The starting design is a 115-residue nanobody set against a bacterial acetyltransferase of the GNAT family.

Target sequence: MKNEIIAKTKVIPATLDDYPIVRNMAQLYIYDASRGCGFSLNKQGLYQYRDYKEYFENSDRAAYIVKVENELAGFVLLNKVCAYAESEWNVGEFFILSKFQGQGVGKEVAKKVWQLHPGKWEVPVVPQNRSALVFWRSIISNVTNNQYKEEMKDVERGQDQVQRVIFSFAVL

Starting nanobody: QVQLVESGGGLVQAGGSLRLSCAASGFDSSLLPAYWYRQAPGKEREWVAAISRSGSYTEYADSVKGRFTISRDNAKNTVYLQMNSLKPEDTAVYYCYVRYKKGYWGQGTQVTVSA

Computed backbone of the complex, before any changes:
Amino acid sequence: MKNEIIAKTKVIPATLDDYPIVRNMAQLYIYDASRGCGFSLNKQGLYQYRDYKEYFENSDRAAYIVKVENELAGFVLLNKVCAYAESEWNVGEFFILSKFQGQGVGKEVAKKVWQLHPGKWEVPVVPQNRSALVFWRSIISNVTNNQYKEEMKDVERGQDQVQRVIFSFAVL
Amino acid sequence: QVQLVESGGGLVQAGGSLRLSCAASGFDSSLLPAYWYRQAPGKEREWVAAISRSGSYTEYADSVKGRFTISRDNAKNTVYLQMNSLKPEDTAVYYCYVRYKKGYWGQGTQVTVSA
């Protein structure tokens, strides 16, 4: 039942021992994202994701594993690479396994992460990802009582400039 | 010089209570969330509880919810785990954990719950 699943949702800090688990789930995450973006596999049949190890080795980053009733259900990667100077945290990567989607797990995970790290937040969304825009707008508007900013910005990704919709808000 | 030191472990009969402490030194732990983990013999280390930097938000593994309470005293740079209604399956080495610049673990404190 939906209420039982939400009540059994846990956000658990990922330690270095959990890095291989998050790396494996990142393959699922990138596959899901690739439906709109067309990412390519390497010769070993894997997607390349260059930055996620830093979430376990760098103090300005954090990693969480999501579990529902002790079953792996996703991960969250946080960093401090923000578009606005006043922002303290950025949701870098957010993945909920498809069997747990549409059941309130994502909303519960986001709220728990923000409660662990209160302050000024950003959530960047690829503008073409309409479902992510709907998801994040709904949660952020609810949590902040509509006290948030939603703005299209050019941001740096490696040597390139890319567009993102940036949600910015405070969690007390 | 960053250090986490757990204390308060010991032998206790089922149904009993223990209070664990994790004293931090070499950094200001009040700026960070803190966590308790445990590891039973032959098993993987498992998460037990989390607390936000102010102590206003707490979270627990289902196996300990309602029996264990995490708290902190930021003036003392210390995190606590109050363990009530202990069961033999709670027998483990208990570790505190923080992300300061990297993950730091304490040395652990043994909790043994006899039937």
């Amino acid at each position: 039942m939906k209420n039982e699943i939400i009540a059994k949702t846990k956000v658990i800090p990922a330690t270095l021992d959990d890095y291989p688990i998050v790396r494996n789930m990142a393959q699922l995450y990138i596959y899901d994202a690739s439906r709109g973006c067309g990412f390519s596999l390497n010769k070993q049949g894997l997607y390349q994701y260059r930055d996620y190890k830093e979430y376990f080795e760098n103090s300005d980053r954090a990693a969480y594993i999501v579990k529902v009733e002790n079953e792996l259900a996703g991960f969250v990667l946080l960093n401090k690479v923000c578009a606005y100077a006043e922002s303290e945290w950025n949701v870098g990567e957010f993945f909920i396994l498809s069997k747990f989607q549409g059941q309130g797990v994502g909303k519960e995970v986001a709220k728990k992460v923000w409660q662990l790290h209160p302050g000024k937040w950003e959530v960047p969304v690829v503008p073409q990802n309409r479902s992510a825009l709907v998801f994040w707008r709904s949660i952020i508007s609810n949590v902040t009582n509509n006290q948030y900013k939603e703005e299209m910005k050019d941001v740096e990704r490696g040597q390139d400039q890319v567009q993102r919709v940036i949600f910015s808000f405070a969690v007390l | 010089q960053v250090q986490l030191v757990e204390s308060g472990g010991g032998l206790v009969q089922a149904g009993g209570s223990l209070r664990l402490s994790c004293a931090a030194s070499g950094f200001d732990s009040s700026l960070l969330p803190a966590y308790w983990y445990r590891q039973a013999p032959g098993k993987e280390r498992e998460w037990v509880a989390a607390i936000s930097r102010s102590g206003s938000y707490t979270e627990y593994a289902d196996s300990v919810k309602g029996r264990f309470t995490i708290s902190r005293d930021n003036a003392k740079n210390t995190v606590y785990l109050q363990m009530n209604s202990l069961k033999p399956e709670d027998t483990a080495v208990y570790y505190c954990y923080v992300r300061y610049k990297k993950g730091y673990w304490g040395q652990g404190t043994q909790v043994t719950v006899s039937a």

Residues are numbered sequentially along each chain, not by an antibody scheme. The structures here are computed, and every effect on binding is a prediction drawn from them rather than a measurement.

The nanobody uses its framework as well as its loops. Framework residues Y37, W47, Y97 and W105, with Y35 of CDR1, cover the target's strand and loop from K10 to T15, while the binder's E59 and D62 pair with the target's K10. In CDR2, Y57 lies along the target helix bearing K112, Q115 and L116, and P33 of CDR1 meets the target's H117 just beyond it. In CDR3, R99 and K101 reach the target segment from Y55 to R61.

Each step makes one or two swaps in the parent, the best design up to that point.

## Step 1: Y57T

The binder's Y57 hydrogen-bonds to the target's K112 and rests against Q115 and L116. The modeled complex suggests that Y57T greatly loosens binding relative to the parent.

The variant cannot be placed on the target with confidence. Threonine keeps a hydroxyl, but it probably lacks the reach and the broad face needed to cover the helix. The parent stays.

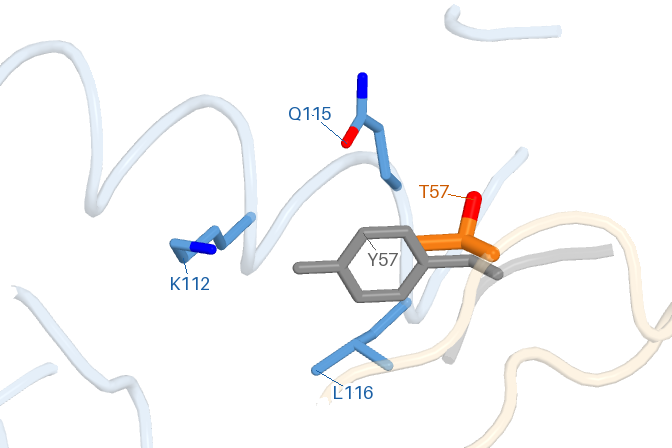
Y57T beside target residues K112, Q115 and L116, with the old side chain gray, the new one orange and the target's residues blue. Throughout, dashed lines are the polar contacts of just the one model drawn; a bond that most other predictions lack is treated as absent in the text.

## Step 2: Y57R

The same tyrosine, lying across the target's K112, Q115 and L116, now becomes arginine. If we introduce Y57R, the prediction is much looser binding.

Again no reliable pose emerges, and the swap is dropped. Arginine has length, but it replaces a rigid ring with a flexible chain and may bring positive charge too near the target's K112.

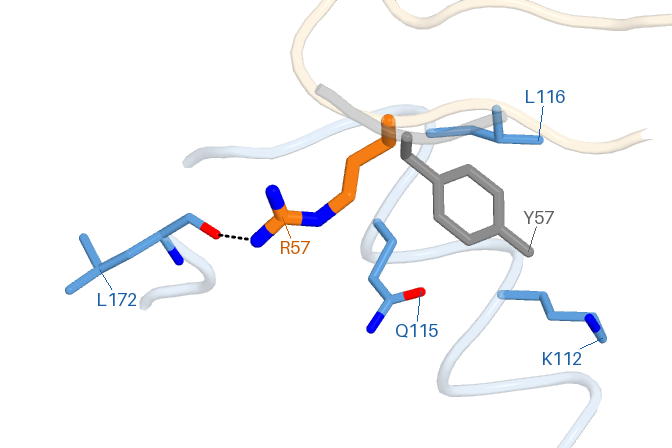
Y57R with target residues K112, Q115, L116 and L172.

## Step 3: R99P

In CDR3, R99 hydrogen-bonds to the backbone of the target's Y55, N58 and R61 and leans on F56. The R99P variant's predicted binding is on par with the parent's.

Proline only grazes the target's S59, and the binder's K101 loses its backbone hydrogen bond to that residue. The contacts do not explain why so much can go at so little cost. Perhaps arginine's bonds only just repay the price of ordering and desolvating it. The parent is kept.

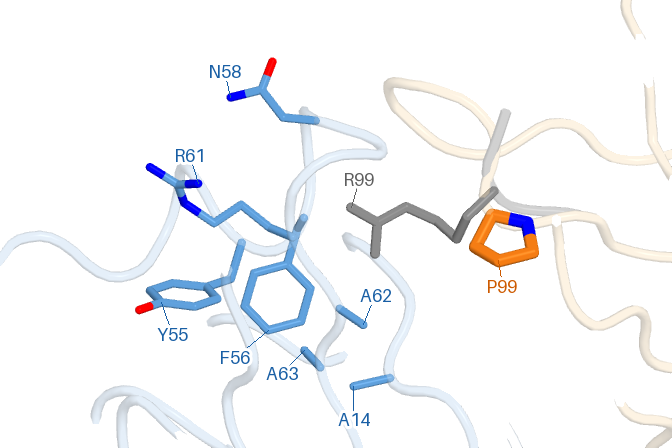
R99P near target residues Y55, F56, N58 and R61.

## Step 4: Y35V

The binder's Y35 sits against the target's P13 and hydrogen-bonds to Y64. With Y35V, modeled binding weakens sharply.

The complex no longer settles into a dependable arrangement. Aromatic rings stack well on proline, and valine is probably too short to cover P13, besides having no hydroxyl for Y64. Tyrosine stays.

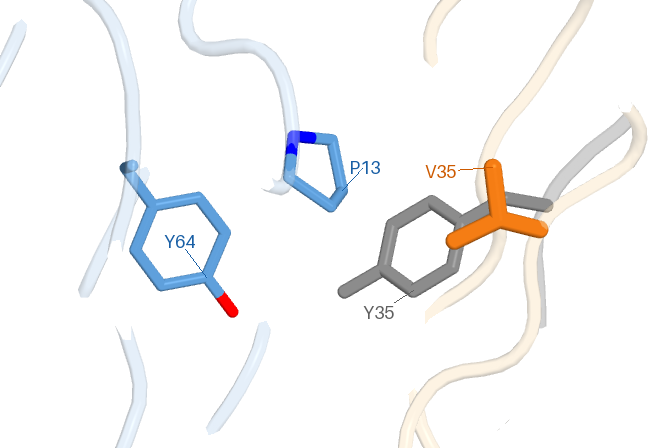
Y35V with target residues P13 and Y64.

## Step 5: R99S

Serine now replaces the arginine that touches the target's F56 and bonds to the backbone around it. The binder with R99S is expected to bind about as avidly as the parent.

Like proline, serine merely brushes the target's S59. Two quite different small residues match arginine, which suggests that its net contribution is modest. The swap is not carried forward.

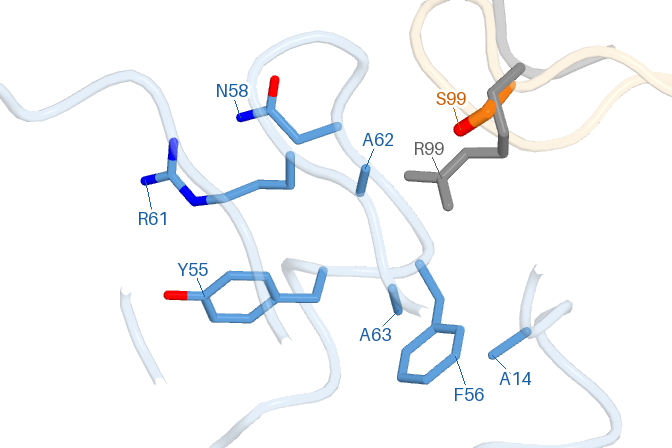
R99S near target residues Y55, F56, N58 and R61.

## Step 6: P33G and S52Q

The binder's P33 rests on the target's H117, and its S52 lightly touches Q115 and L116. The modeled complex suggests that P33G and S52Q together loosen binding severely.

No trustworthy pose is found. Glycine may remove a contact and make CDR1 floppier, or glutamine may crowd the end of the target helix. The two effects cannot be separated, and neither swap is kept.

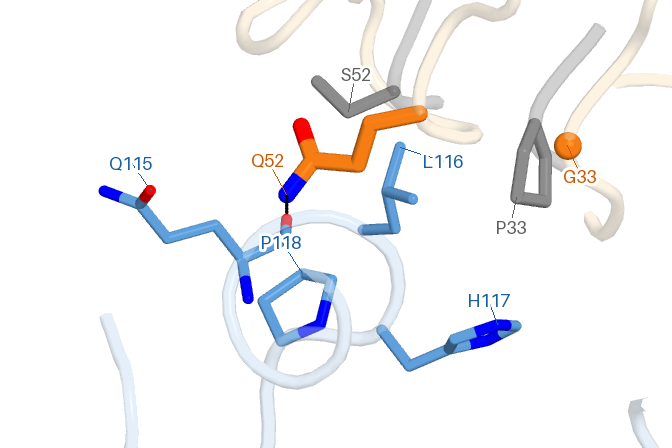
P33G and S52Q with target residues Q115, L116, H117 and P118.

## Step 7: I51K

I51, in the binder's CDR2, makes only glancing contact with the target's L116. If we introduce I51K, we should expect looser binding.

The lysine finds no lasting partner on the target. This position usually points into a nanobody's core, so a charge here may unsettle the base of CDR2. The parent stays.

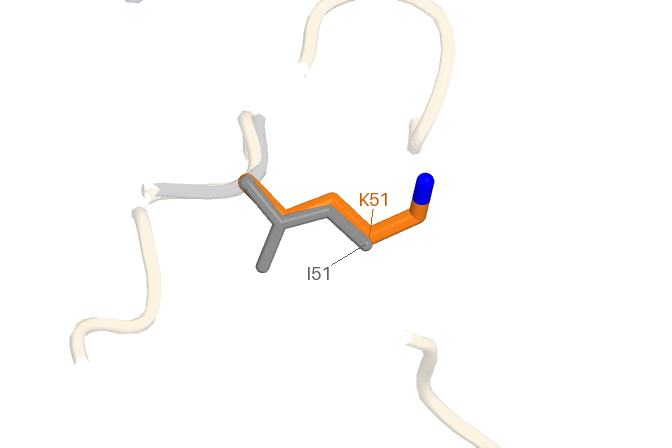
I51K, with no target residue close enough to be drawn.

## Step 8: R99Q

The binder's R99, bonded to the backbone of the target's Y55, N58 and R61, becomes glutamine. This variant's binding is computed to be stronger than the parent's.

Q99 hydrogen-bonds to the backbone of the target's Y55 and R61. A plausible reading is that glutamine reaches backbone groups that proline and serine miss, without arginine's cost of burying a charge. R99Q enters the parent.

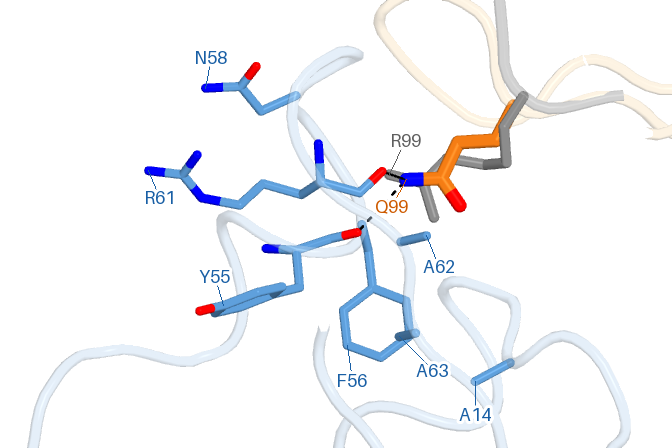
R99Q near target residues Y55, F56, N58 and R61.

## Step 9: I51Y and S52H

In the new parent, the binder's I51 just grazes the target's L116, while S52 sits against it. With I51Y and S52H, predicted binding weakens drastically.

The model gives no convincing placement. Two neighboring rings may be more than this part of CDR2 can hold, though either alone could be responsible. Both are discarded.

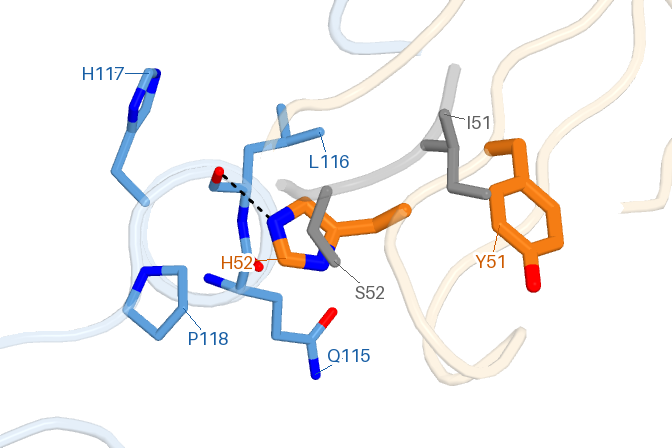
I51Y and S52H with target residues Q115, L116, H117 and P118.

## Step 10: S52N

Here the binder's S52, which contacts the target's L116, changes alone. The binder with S52N should, by prediction, bind more avidly than the parent.

N52 keeps the L116 contact and adds a hydrogen bond to the backbone of the target's Q115. The last turn of a helix often leaves carbonyls without partners, and asparagine seems to have the right length to serve one. S52N joins R99Q in the parent.

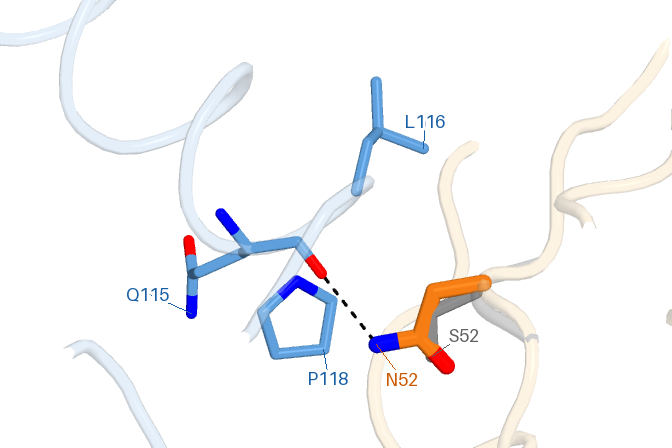
S52N with target residues Q115, L116 and P118.

## Step 11: S54Y and T58S

Neither S54 nor T58, both in the binder's CDR2, has a persistent contact with the target. The modeled complex suggests that S54Y and T58S together tighten binding.

Y54 lies against the target's P118, while S58 still has no steady partner. The binder's N52 now touches P118 too, and its E59 settles against the target's K112. Three binder interactions disappear: R53's hydrogen bond to the target's P118 backbone, E59's salt bridge to K10, and K101's backbone bond to N58.

A new ring against proline is an attractive explanation, but neither swap is tested alone, so the credit belongs to the pair. Both enter the parent.

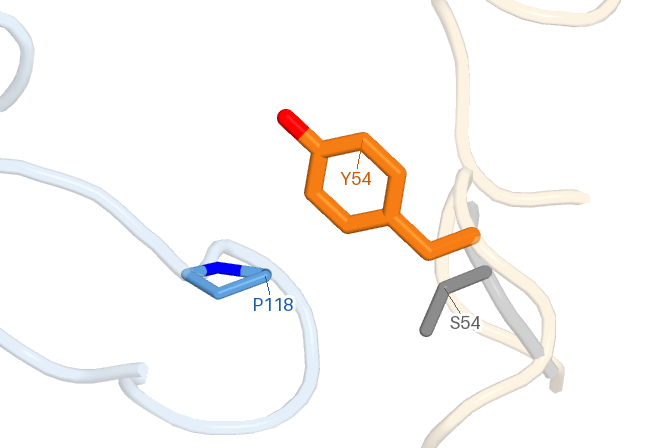
S54Y with target residue P118.

## Step 12: Y57R

In this parent, the binder's Y57 covers the target's Q115 and L116 without hydrogen-bonding to K112. If we introduce Y57R here, the model predicts far looser binding.

This time there is a pose to inspect: arginine touches the target's Q115 but leaves L116. Together with the earlier swaps at this position, that suggests the ring's coverage of the helix matters more than its hydrogen bond. Tyrosine stays.

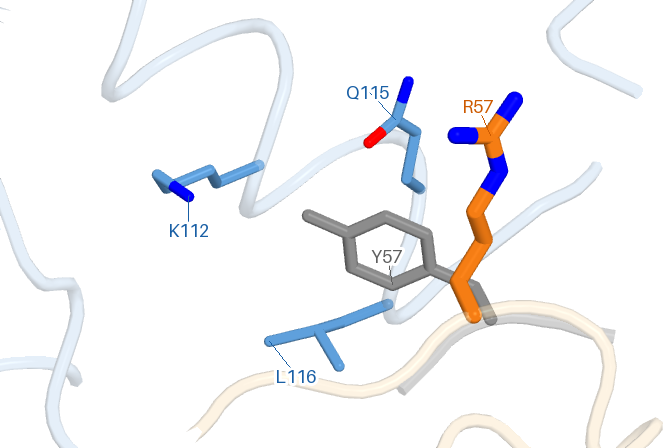
Y57R with target residues K112, Q115 and L116.

## Step 13: Y97H

The binder's Y97, at the base of CDR3, rests against the target's T15. The Y97H variant's computed binding is level with the parent's.

The smaller ring makes only faint contact with T15, while the binder's K101 regains its backbone bond to the target's N58. These changes may cancel, or the binder's Y37 and W105 may already cover T15 well enough. The parent is unchanged.

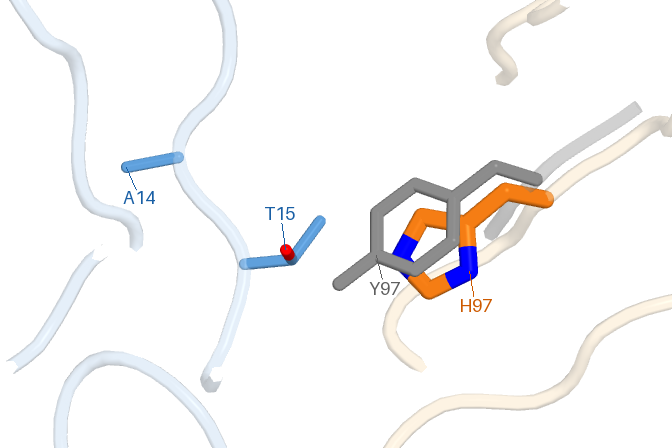
Y97H with target residues A14 and T15.

## Step 14: N52I

The binder's N52 hydrogen-bonds to the target's Q115 backbone and nestles against L116 and P118. With N52I, predicted binding falls steeply.

The variant has no well-defined position on the target. Isoleucine is similar in size, but it is branched near the backbone and its side chain cannot hydrogen-bond. Since even serine does better, the site probably wants a compact polar residue despite its nonpolar neighbors. Asparagine stays.

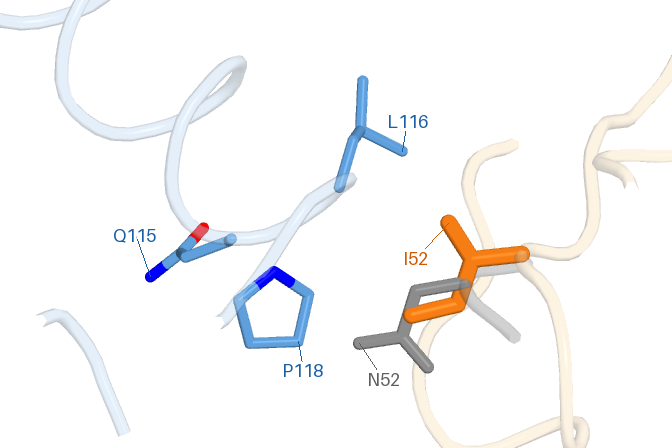
N52I with target residues Q115, L116 and P118.

## Step 15: Y35L

Leucine replaces the binder's Y35, which contacts the target's P13 and hydrogen-bonds to Y64. The binder with Y35L is expected to bind less avidly than the parent.

L35 still touches P13, but the bond to Y64 is gone. The penalty is milder than valine's, though against a different parent. Leucine seems to supply part of tyrosine's packing without its polar link, and the swap is not kept.

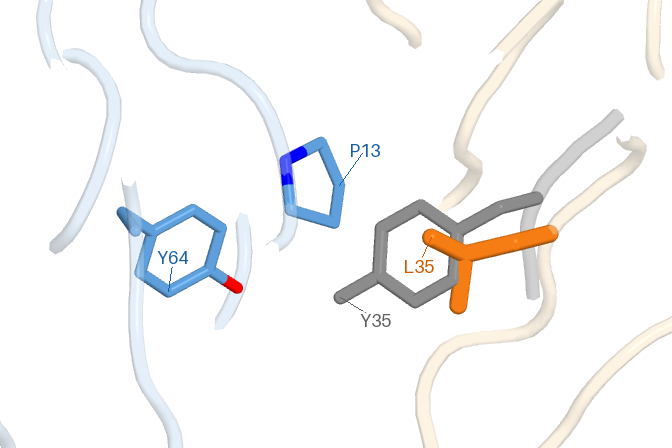
Y35L with target residues P13 and Y64.

## The resulting design

The best design is the one from step 11, carrying S52N, S54Y, T58S and R99Q. Its interface is modeled with confidence, and it is predicted to bind far better than the starting nanobody.

Final sequence: QVQLVESGGGLVQAGGSLRLSCAASGFDSSLLPAYWYRQAPGKEREWVAAINRYGSYSEYADSVKGRFTISRDNAKNTVYLQMNSLKPEDTAVYYCYVQYKKGYWGQGTQVTVSA

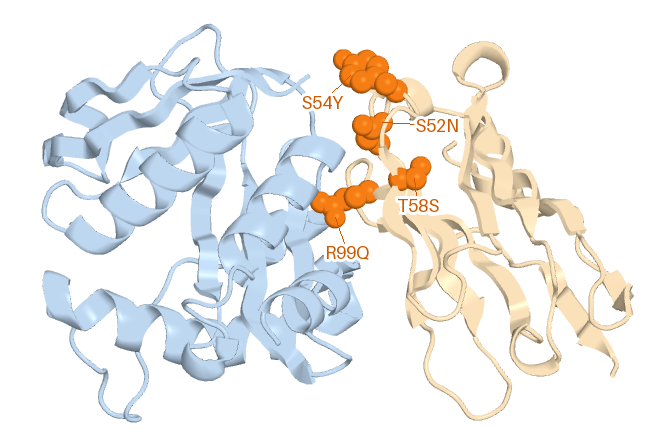
The whole final complex, with the target pale blue, the binder pale orange and the side chains that differ from the start as orange spheres.

## What this target wants

The predictions favor two tyrosines as anchors: the binder's Y35, against the target's P13 and Y64, and its Y57, across Q115 and L116. Avoid valine or leucine at 35, and threonine or arginine at 57.

They also favor neutral amides facing the target's backbone. The binder's N52 bonds to Q115, and in the final model its Q99 bonds to Y55, N58 and R61 while touching F56. Position 99 tolerates arginine, proline or serine but does best with glutamine. Position 52 is less forgiving: isoleucine fares badly, as do glutamine and histidine in the pairs tried.

Binder Y54, over the target's P118, is favored together with S58. Position 97 accepts tyrosine or histidine. Keep lysine out of position 51, and retain P33, although its role is never isolated. The binder's Y37, W47 and W105 cover the target from I12 to T15, and its E59 and D62 pair with K112 and K10, respectively; these contacts persist in the final model, but no swap tests them.